Biochemist: The target is a phosphopantetheine attachment site from Pseudonocardiaceae, possibly one domain of a larger protein. We start from a 78-residue minibinder.

Target: MPLQELEVSRIWADVIGIPEADADTNFFDLGGNSMLLLELINQLNEKLGIDTDVLMLLEHPTVAKLTSHVNSLDA

Starting binder: SDDEELAARIEQMIEQMRHAQRIVERRLRRNAREEREDGGDDEESRRRRRRKNRIFTRFYRQLQRDIKELEEELRRLR

Modelled complex:
């Protein structure tokens, strides 16, 4: 089953400490920082069973971009 | 003790941050090498590469500041 934006968005929001993570807003513009990005990577991999890393997140820094990229790898 | 446990967690955080810095630094070094060898890239590709390099460098520098703050905290616990 492909990764859903809602699942990704919930984890992003939880890591940053906000009620909702807009799917098209950059992680750092939502209030994230470099330490929170590392926590986001750990949480995404643990909770969703995917294999993200720092370069992937920096190159795809929104919920929508990351979700689309990860799903394209399974195609 | 509580101080020893906190210090160990701080050390682990610093190691994770330095690991992320090494990953980004390797990518930046590779990008710089490829730019020196590049004779055929168009201007759009160069702009994208420079934008990515600025993002990677900013991330590295933010982590460096955070590491320095954590190292000061670690020193207070010892």

Where does it sit?

Structural biologist: Its two helices cover a largely helical, hydrophobic patch of the target around M35, L37, L38, V54, L55 and L58, with polar S34 and acidic E59 alongside. All structures and binding effects here are predictions, not experimental findings.

Biochemist: Take K52->T/F59->Y/L63->F, on binder helix 2. K52 touches target E59, F59 rests on target S34, L37, V54 and L58, and L63 meets target S34 and L38. Does predicted binding improve?

Structural biologist: No, it worsens. The binder shifts: T52 loses steady contact, Y59 hydrogen-bonds to target N26 while leaving L37 and V54, and F63 trades target L38 for L58. The bulkier side chains may not fit the original arrangement.

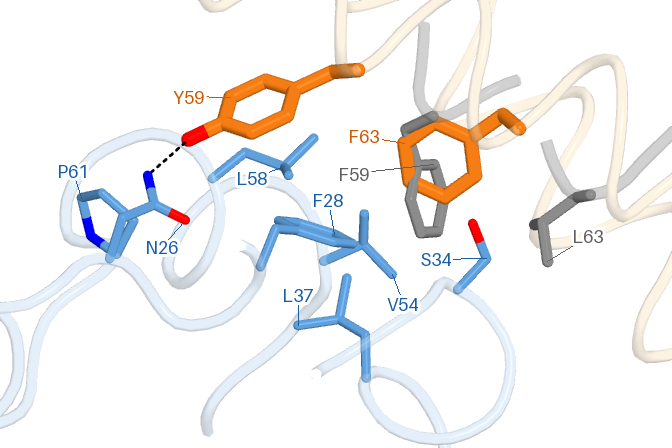
F59->Y and L63->F near target N26, F28, S34 and L58, with old side chains gray, new ones orange and target residues blue. These views use one predicted model apiece and draw its polar contacts as dashes; only those that persist from model to model count as bonds in the text.

Biochemist: Next is R27->K/K52->R/F56->L. R27, on helix 1, touches target L55 and forms a salt bridge with E59. K52 also meets target E59, and F56 covers target L55, L58 and E59. Is this a downgrade from the working design?

Structural biologist: Yes, a large predicted downgrade, with no reliable placement of the binder. The charges are preserved, so side-chain shape or the missing ring may be responsible.

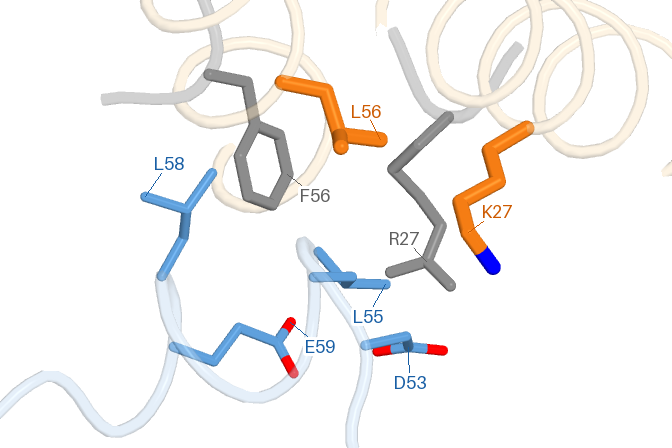
F56->L and R27->K beside target L55, L58 and E59.

Biochemist: M17->Y/A20->V/R27->M changes helix 1, where M17 touches target M35 and L38, A20 touches L38, and R27 reaches L55 and E59. True or false: predicted binding stays about equal?

Structural biologist: False; it is far worse, and the arrangement becomes uncertain. Crowding near target L38 and loss of the salt bridge are both plausible causes.

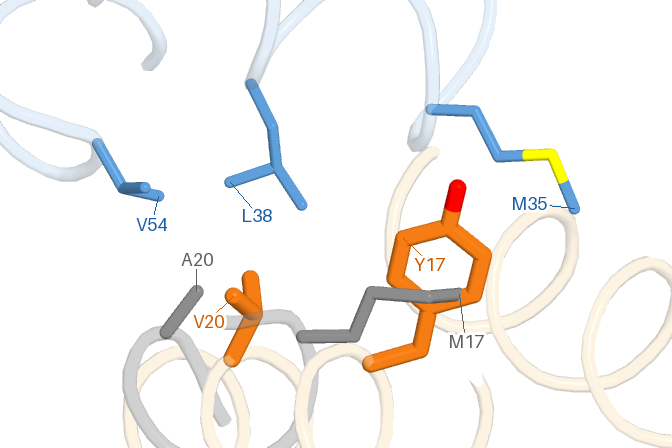
M17->Y and A20->V near target M35, L38 and V54.

Biochemist: Binder D66 lies against target M35. What is the net effect of D66->G?

Structural biologist: A large predicted loss. Glycine only grazes target M35, and although binder Q62 engages S34 more closely, contacts with target L38, V54 and E59 fall away elsewhere. Glycine removes the carboxylate and probably loosens helix 2.

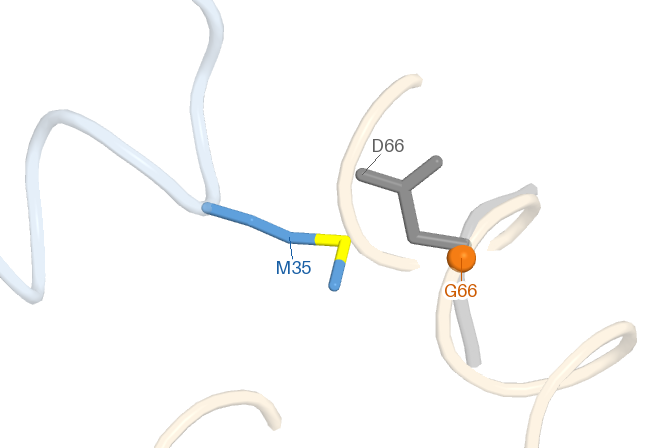
D66->G beside target M35.

Biochemist: Binder D2, at the start of helix 1, has no steady target contact. Is D2->A stronger or weaker?

Structural biologist: Neither; it is predicted to be on par. Alanine makes no lasting contact either, so we keep the working design.

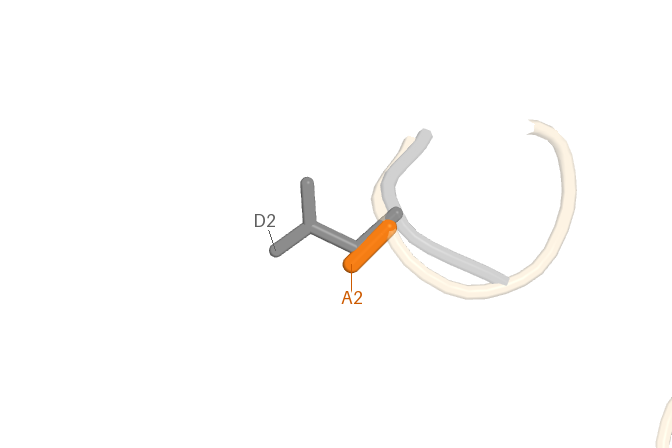
D2->A, with no target residue close enough to draw.

Biochemist: In M13->D/K52->L/D66->E, M13 has no steady partner, K52 touches target E59 and D66 touches target M35. Does this variant bind better in the model?

Structural biologist: Yes, and it becomes the working design. E66 hydrogen-bonds to the backbone of target S34 and M35, L52 rests on target E59, and D13 makes no steady contact. Binder F59 adds target F28, while L63 leaves L38. Glutamate's extra reach may let it cap the start of that target helix, though the three substitutions cannot be credited separately.

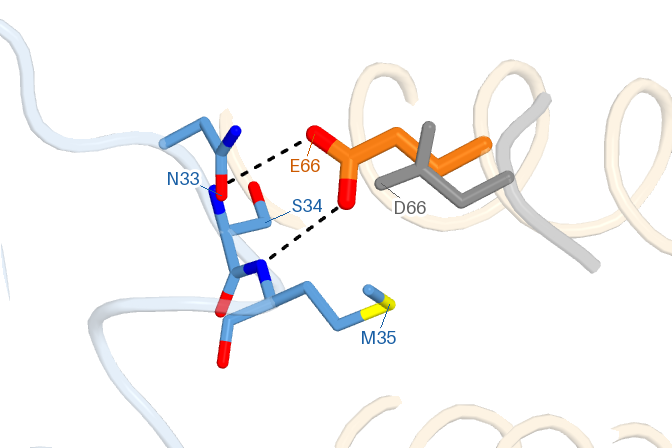
D66->E beside target N33, S34 and M35.

Biochemist: Now L52->N/F59->A/Q62->H. L52 meets target E59, F59 sits among target F28, S34, L37, V54 and L58, and Q62 skims target N33 and S34. Should we count it a downgrade?

Structural biologist: Yes, a severe one by prediction, and the binder has no dependable position. Alanine would leave the central hydrophobic space unfilled, a likely contributor.

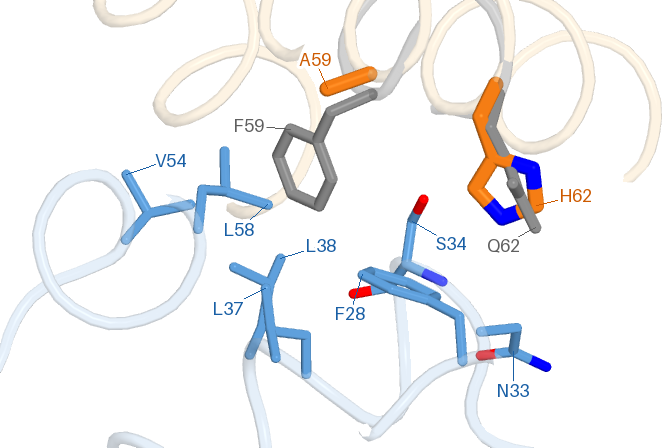
F59->A and Q62->H, overlaid on the earlier design's pose, near target F28, N33, S34, L37 and L58.

Biochemist: L52->I swaps the leucine against target E59 for its isomer. I claim about equal predicted binding. True or false?

Structural biologist: False; it is much worse. I52 has no steady contact, and distant binder E66 loses its hold on target S34. Branching close to the backbone probably suits this helical position poorly, so hydrophobicity alone seems insufficient.

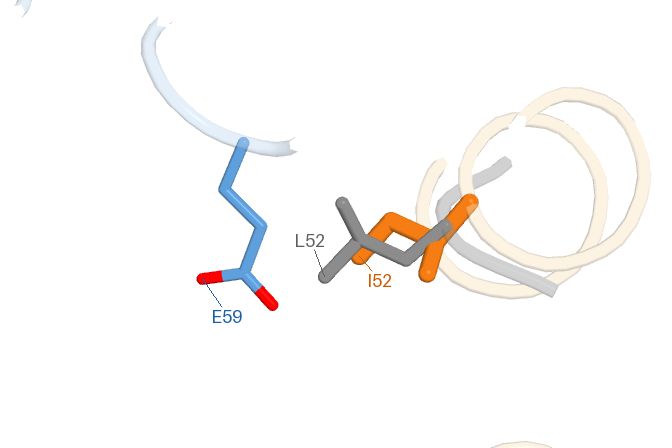
L52->I near target E59.

Biochemist: Consider M17->I/F56->V/F59->W. M17 touches target M35, F56 covers target L55 and L58, and F59 occupies the central patch. What is the net effect?

Structural biologist: A heavy loss in predicted binding. I17 keeps target M35, but V56 scarcely reaches the two leucines. W59 retains target F28, V54 and L58 while losing S34 and L37, and binder I23 loses V54 and L55. Valine may be too short and tryptophan too broad.

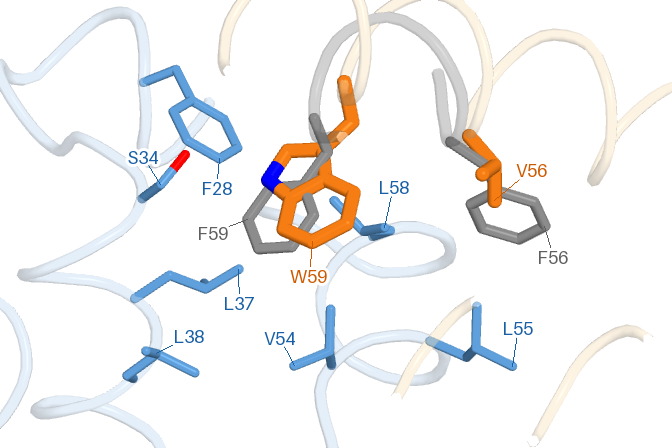
F59->W and F56->V near target F28, L37, V54, L55 and L58.

Biochemist: What about R27->F/L52->H/I55->L? R27 contacts target L55 and pairs with E59, L52 also meets E59, and binder I55 touches target L58. Stronger or weaker?

Structural biologist: Much weaker, by prediction. Binder F27 keeps target L55 but cannot form the salt bridge, H52 only brushes target E59, and the new leucine keeps target L58. A poorer hold around the target's glutamate may explain it.

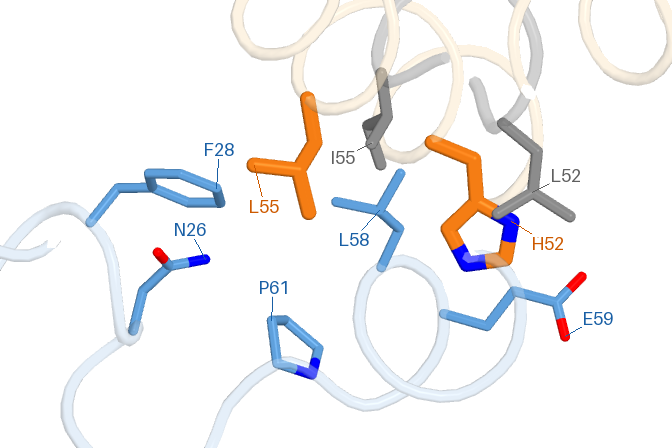
I55->L and L52->H near target F28, L58 and E59.

Biochemist: R29, on binder helix 1, has no regular target partner. Does R29->Q bind better?

Structural biologist: No, the prediction is about the same. Glutamine finds no partner either, suggesting this charge matters little. The arginine stays.

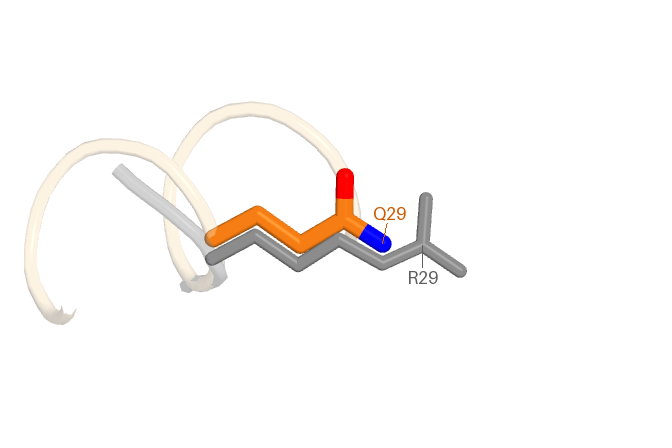
R29->Q, with no target residue within drawing range.

Biochemist: In R48->Q/F59->L/E66->D, R48 grazes target E59, F59 fills the central patch, and E66 bonds to the backbone of target S34 and M35. Is it a downgrade?

Structural biologist: Yes, a large predicted one, with no trustworthy arrangement. Leucine offers less surface than phenylalanine, and aspartate may fall short of the backbone. The starting design tolerates D66, however, so that substitution seems unlikely to explain everything.

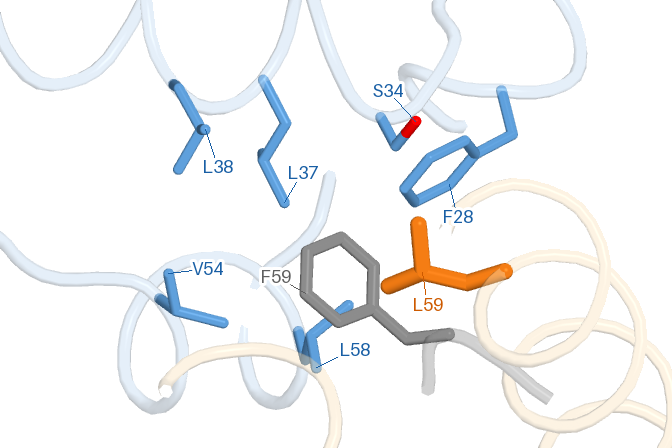
F59->L among target F28, S34, L37, V54 and L58.

Biochemist: Take V24->A/F56->S/L63->F. V24 lightly touches target V54, L55 and L58, F56 covers those two leucines, and L63 meets target S34. True or false: predicted binding is about equal?

Structural biologist: False; it drops sharply, and the model cannot settle on a placement. Alanine and serine both withdraw hydrophobic surface from the target's leucines, which is a plausible reason.

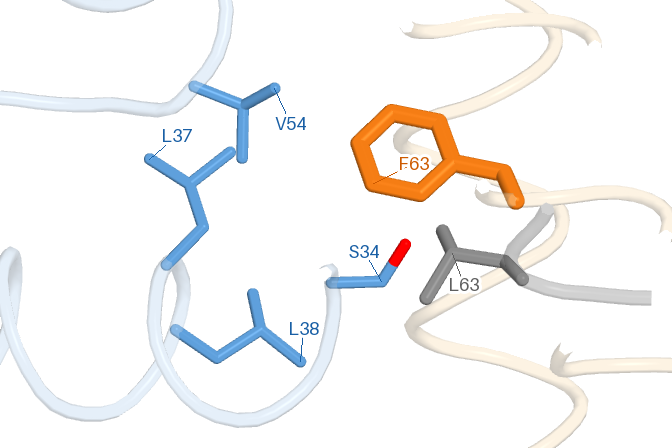
L63->F near target S34, L37, L38 and V54.

Biochemist: Binder M17 rests on target M35. What is the net effect of M17->L?

Structural biologist: A predicted gain, and we carry it forward. L17 touches both target S34 and M35, and binder E66 gains a hydrogen bond to S34. Binder A20, I23 and L63 each give up a contact, so the benefit may come from a better fit of the compact, helix-friendly leucine.

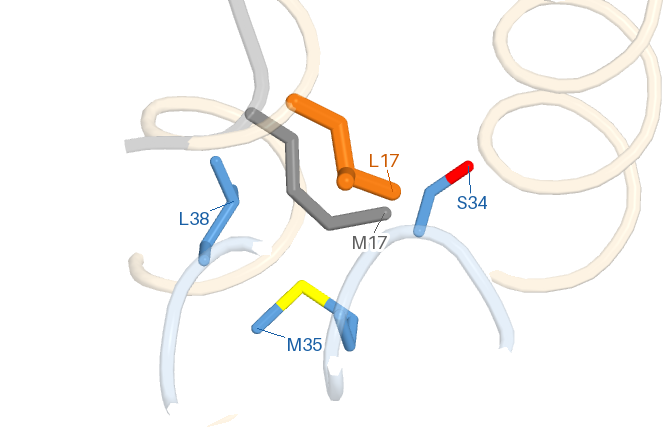
M17->L beside target S34, M35 and L38.

Biochemist: Next, L17->F/I23->L/F59->I. L17 meets target S34 and M35, I23 touches target L55, and F59 holds the central patch. Stronger or weaker?

Structural biologist: Far weaker in the prediction, with no convincing pose. Everything remains hydrophobic, so shape is the likely problem, perhaps because isoleucine cannot cover what the ring at 59 does.

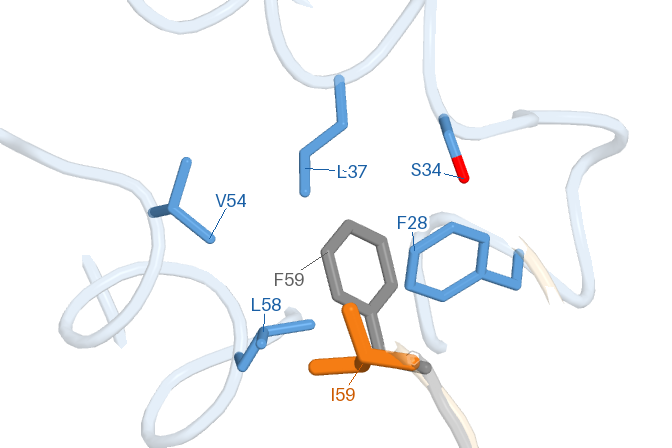
F59->I, overlaid on the earlier design's pose, near target F28, S34, L37, V54 and L58.

Biochemist: Binder L52 still lies against target E59. Does L52->H alone improve predicted binding?

Structural biologist: No, it is much worse. Histidine still touches target E59, but the salt bridge that binder R48 makes to it in the working design disappears. The rigid, polar ring may disturb that pairing.

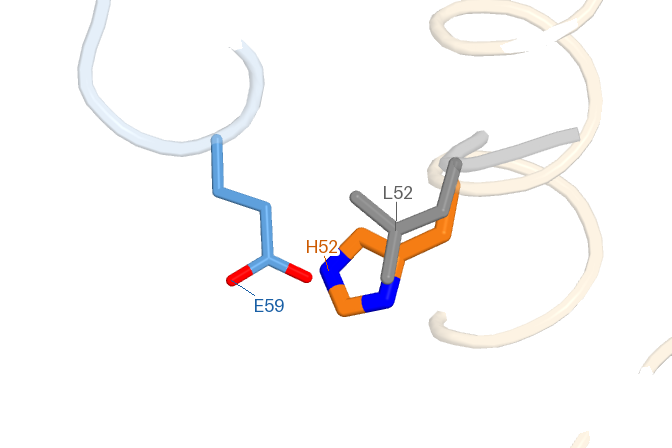
L52->H beside target E59.

Biochemist: Then D13->Y/I23->V/I55->V. D13 now touches target M35, I23 meets target L55, and binder I55 meets target L58. Is this a downgrade?

Structural biologist: Yes, a marked predicted downgrade. All three keep their partners, so their own contacts explain little. Elsewhere, binder L17 leaves target S34 and R48 loses its salt bridge, hinting at a subtly altered fit.

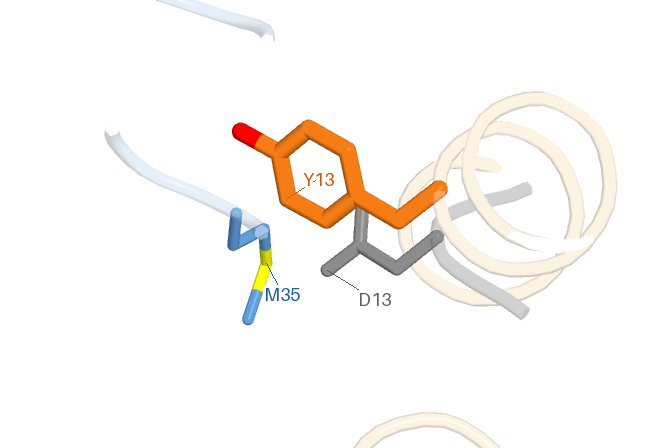
D13->Y beside target M35.

Biochemist: R76, near the end of binder helix 2, has no steady target contact. True or false: R76->A binds about equally?

Structural biologist: True, according to the prediction. Alanine also stays clear of the target, and the working design is unchanged.

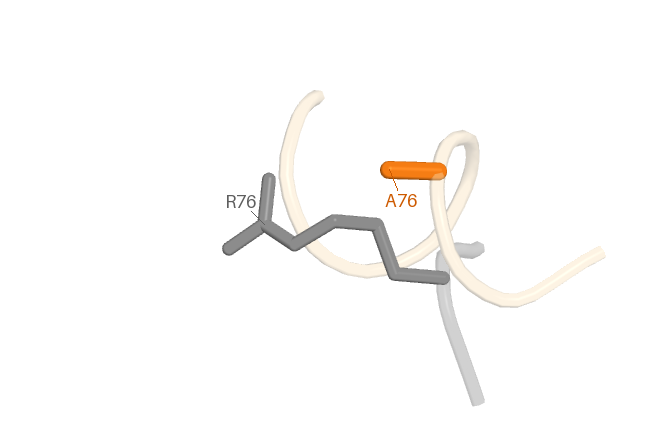
R76->A, with no target residue near enough to show.

Biochemist: Binder F56 covers target L55 and L58. What is the net effect of F56->I?

Structural biologist: A large predicted loss. Isoleucine hardly reaches either leucine. Binder R48 loses its salt bridge, Q62 loses its hydrogen bond to target S34, and binder R51 comes close to the like-charged target K65. The ring probably both covers the leucines and holds the helix in position.

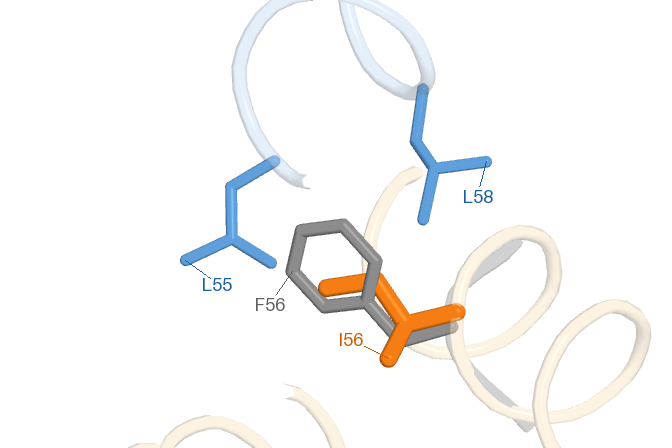
F56->I near target L55 and L58.

Biochemist: Which design comes out best overall?

Structural biologist: The one carrying M13->D/M17->L/K52->L/D66->E. It is predicted to bind better than the start, with a confidently modelled interface.

Final binder: SDDEELAARIEQDIEQLRHAQRIVERRLRRNAREEREDGGDDEESRRRRRRLNRIFTRFYRQLQREIKELEEELRRLR

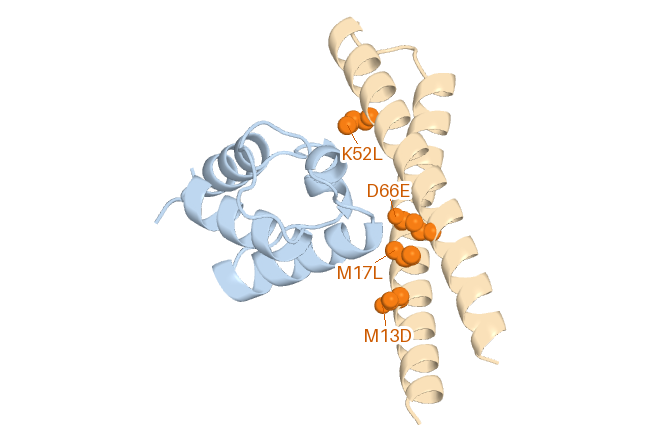
The final complex, with the target pale blue, the binder pale orange and side chains that differ from the start as orange spheres.

Biochemist: So what does this target want from a binder?

Structural biologist: The predictions favor a hydrophobic center built on two binder phenylalanines: F56 over target L55 and L58, and F59 among target F28, S34, L37, V54 and L58. Every variant replacing either fares worse, although only F56 is changed alone. Binder I23 and R27 flank them against target L55, and binder I55 against target L58.

At one edge, the predictions favor leucine at binder 17 against target S34 and M35, with glutamate at 66 and glutamine at 62 hydrogen-bonding to S34. At the other, they favor leucine at binder 52 against target E59, with R48 supplying a salt bridge. Binder positions 2, 29 and 76 seem to matter little. Avoid glycine at 66, isoleucine or histidine at 52 and smaller side chains at 56, and be wary of resizing the ring at 59.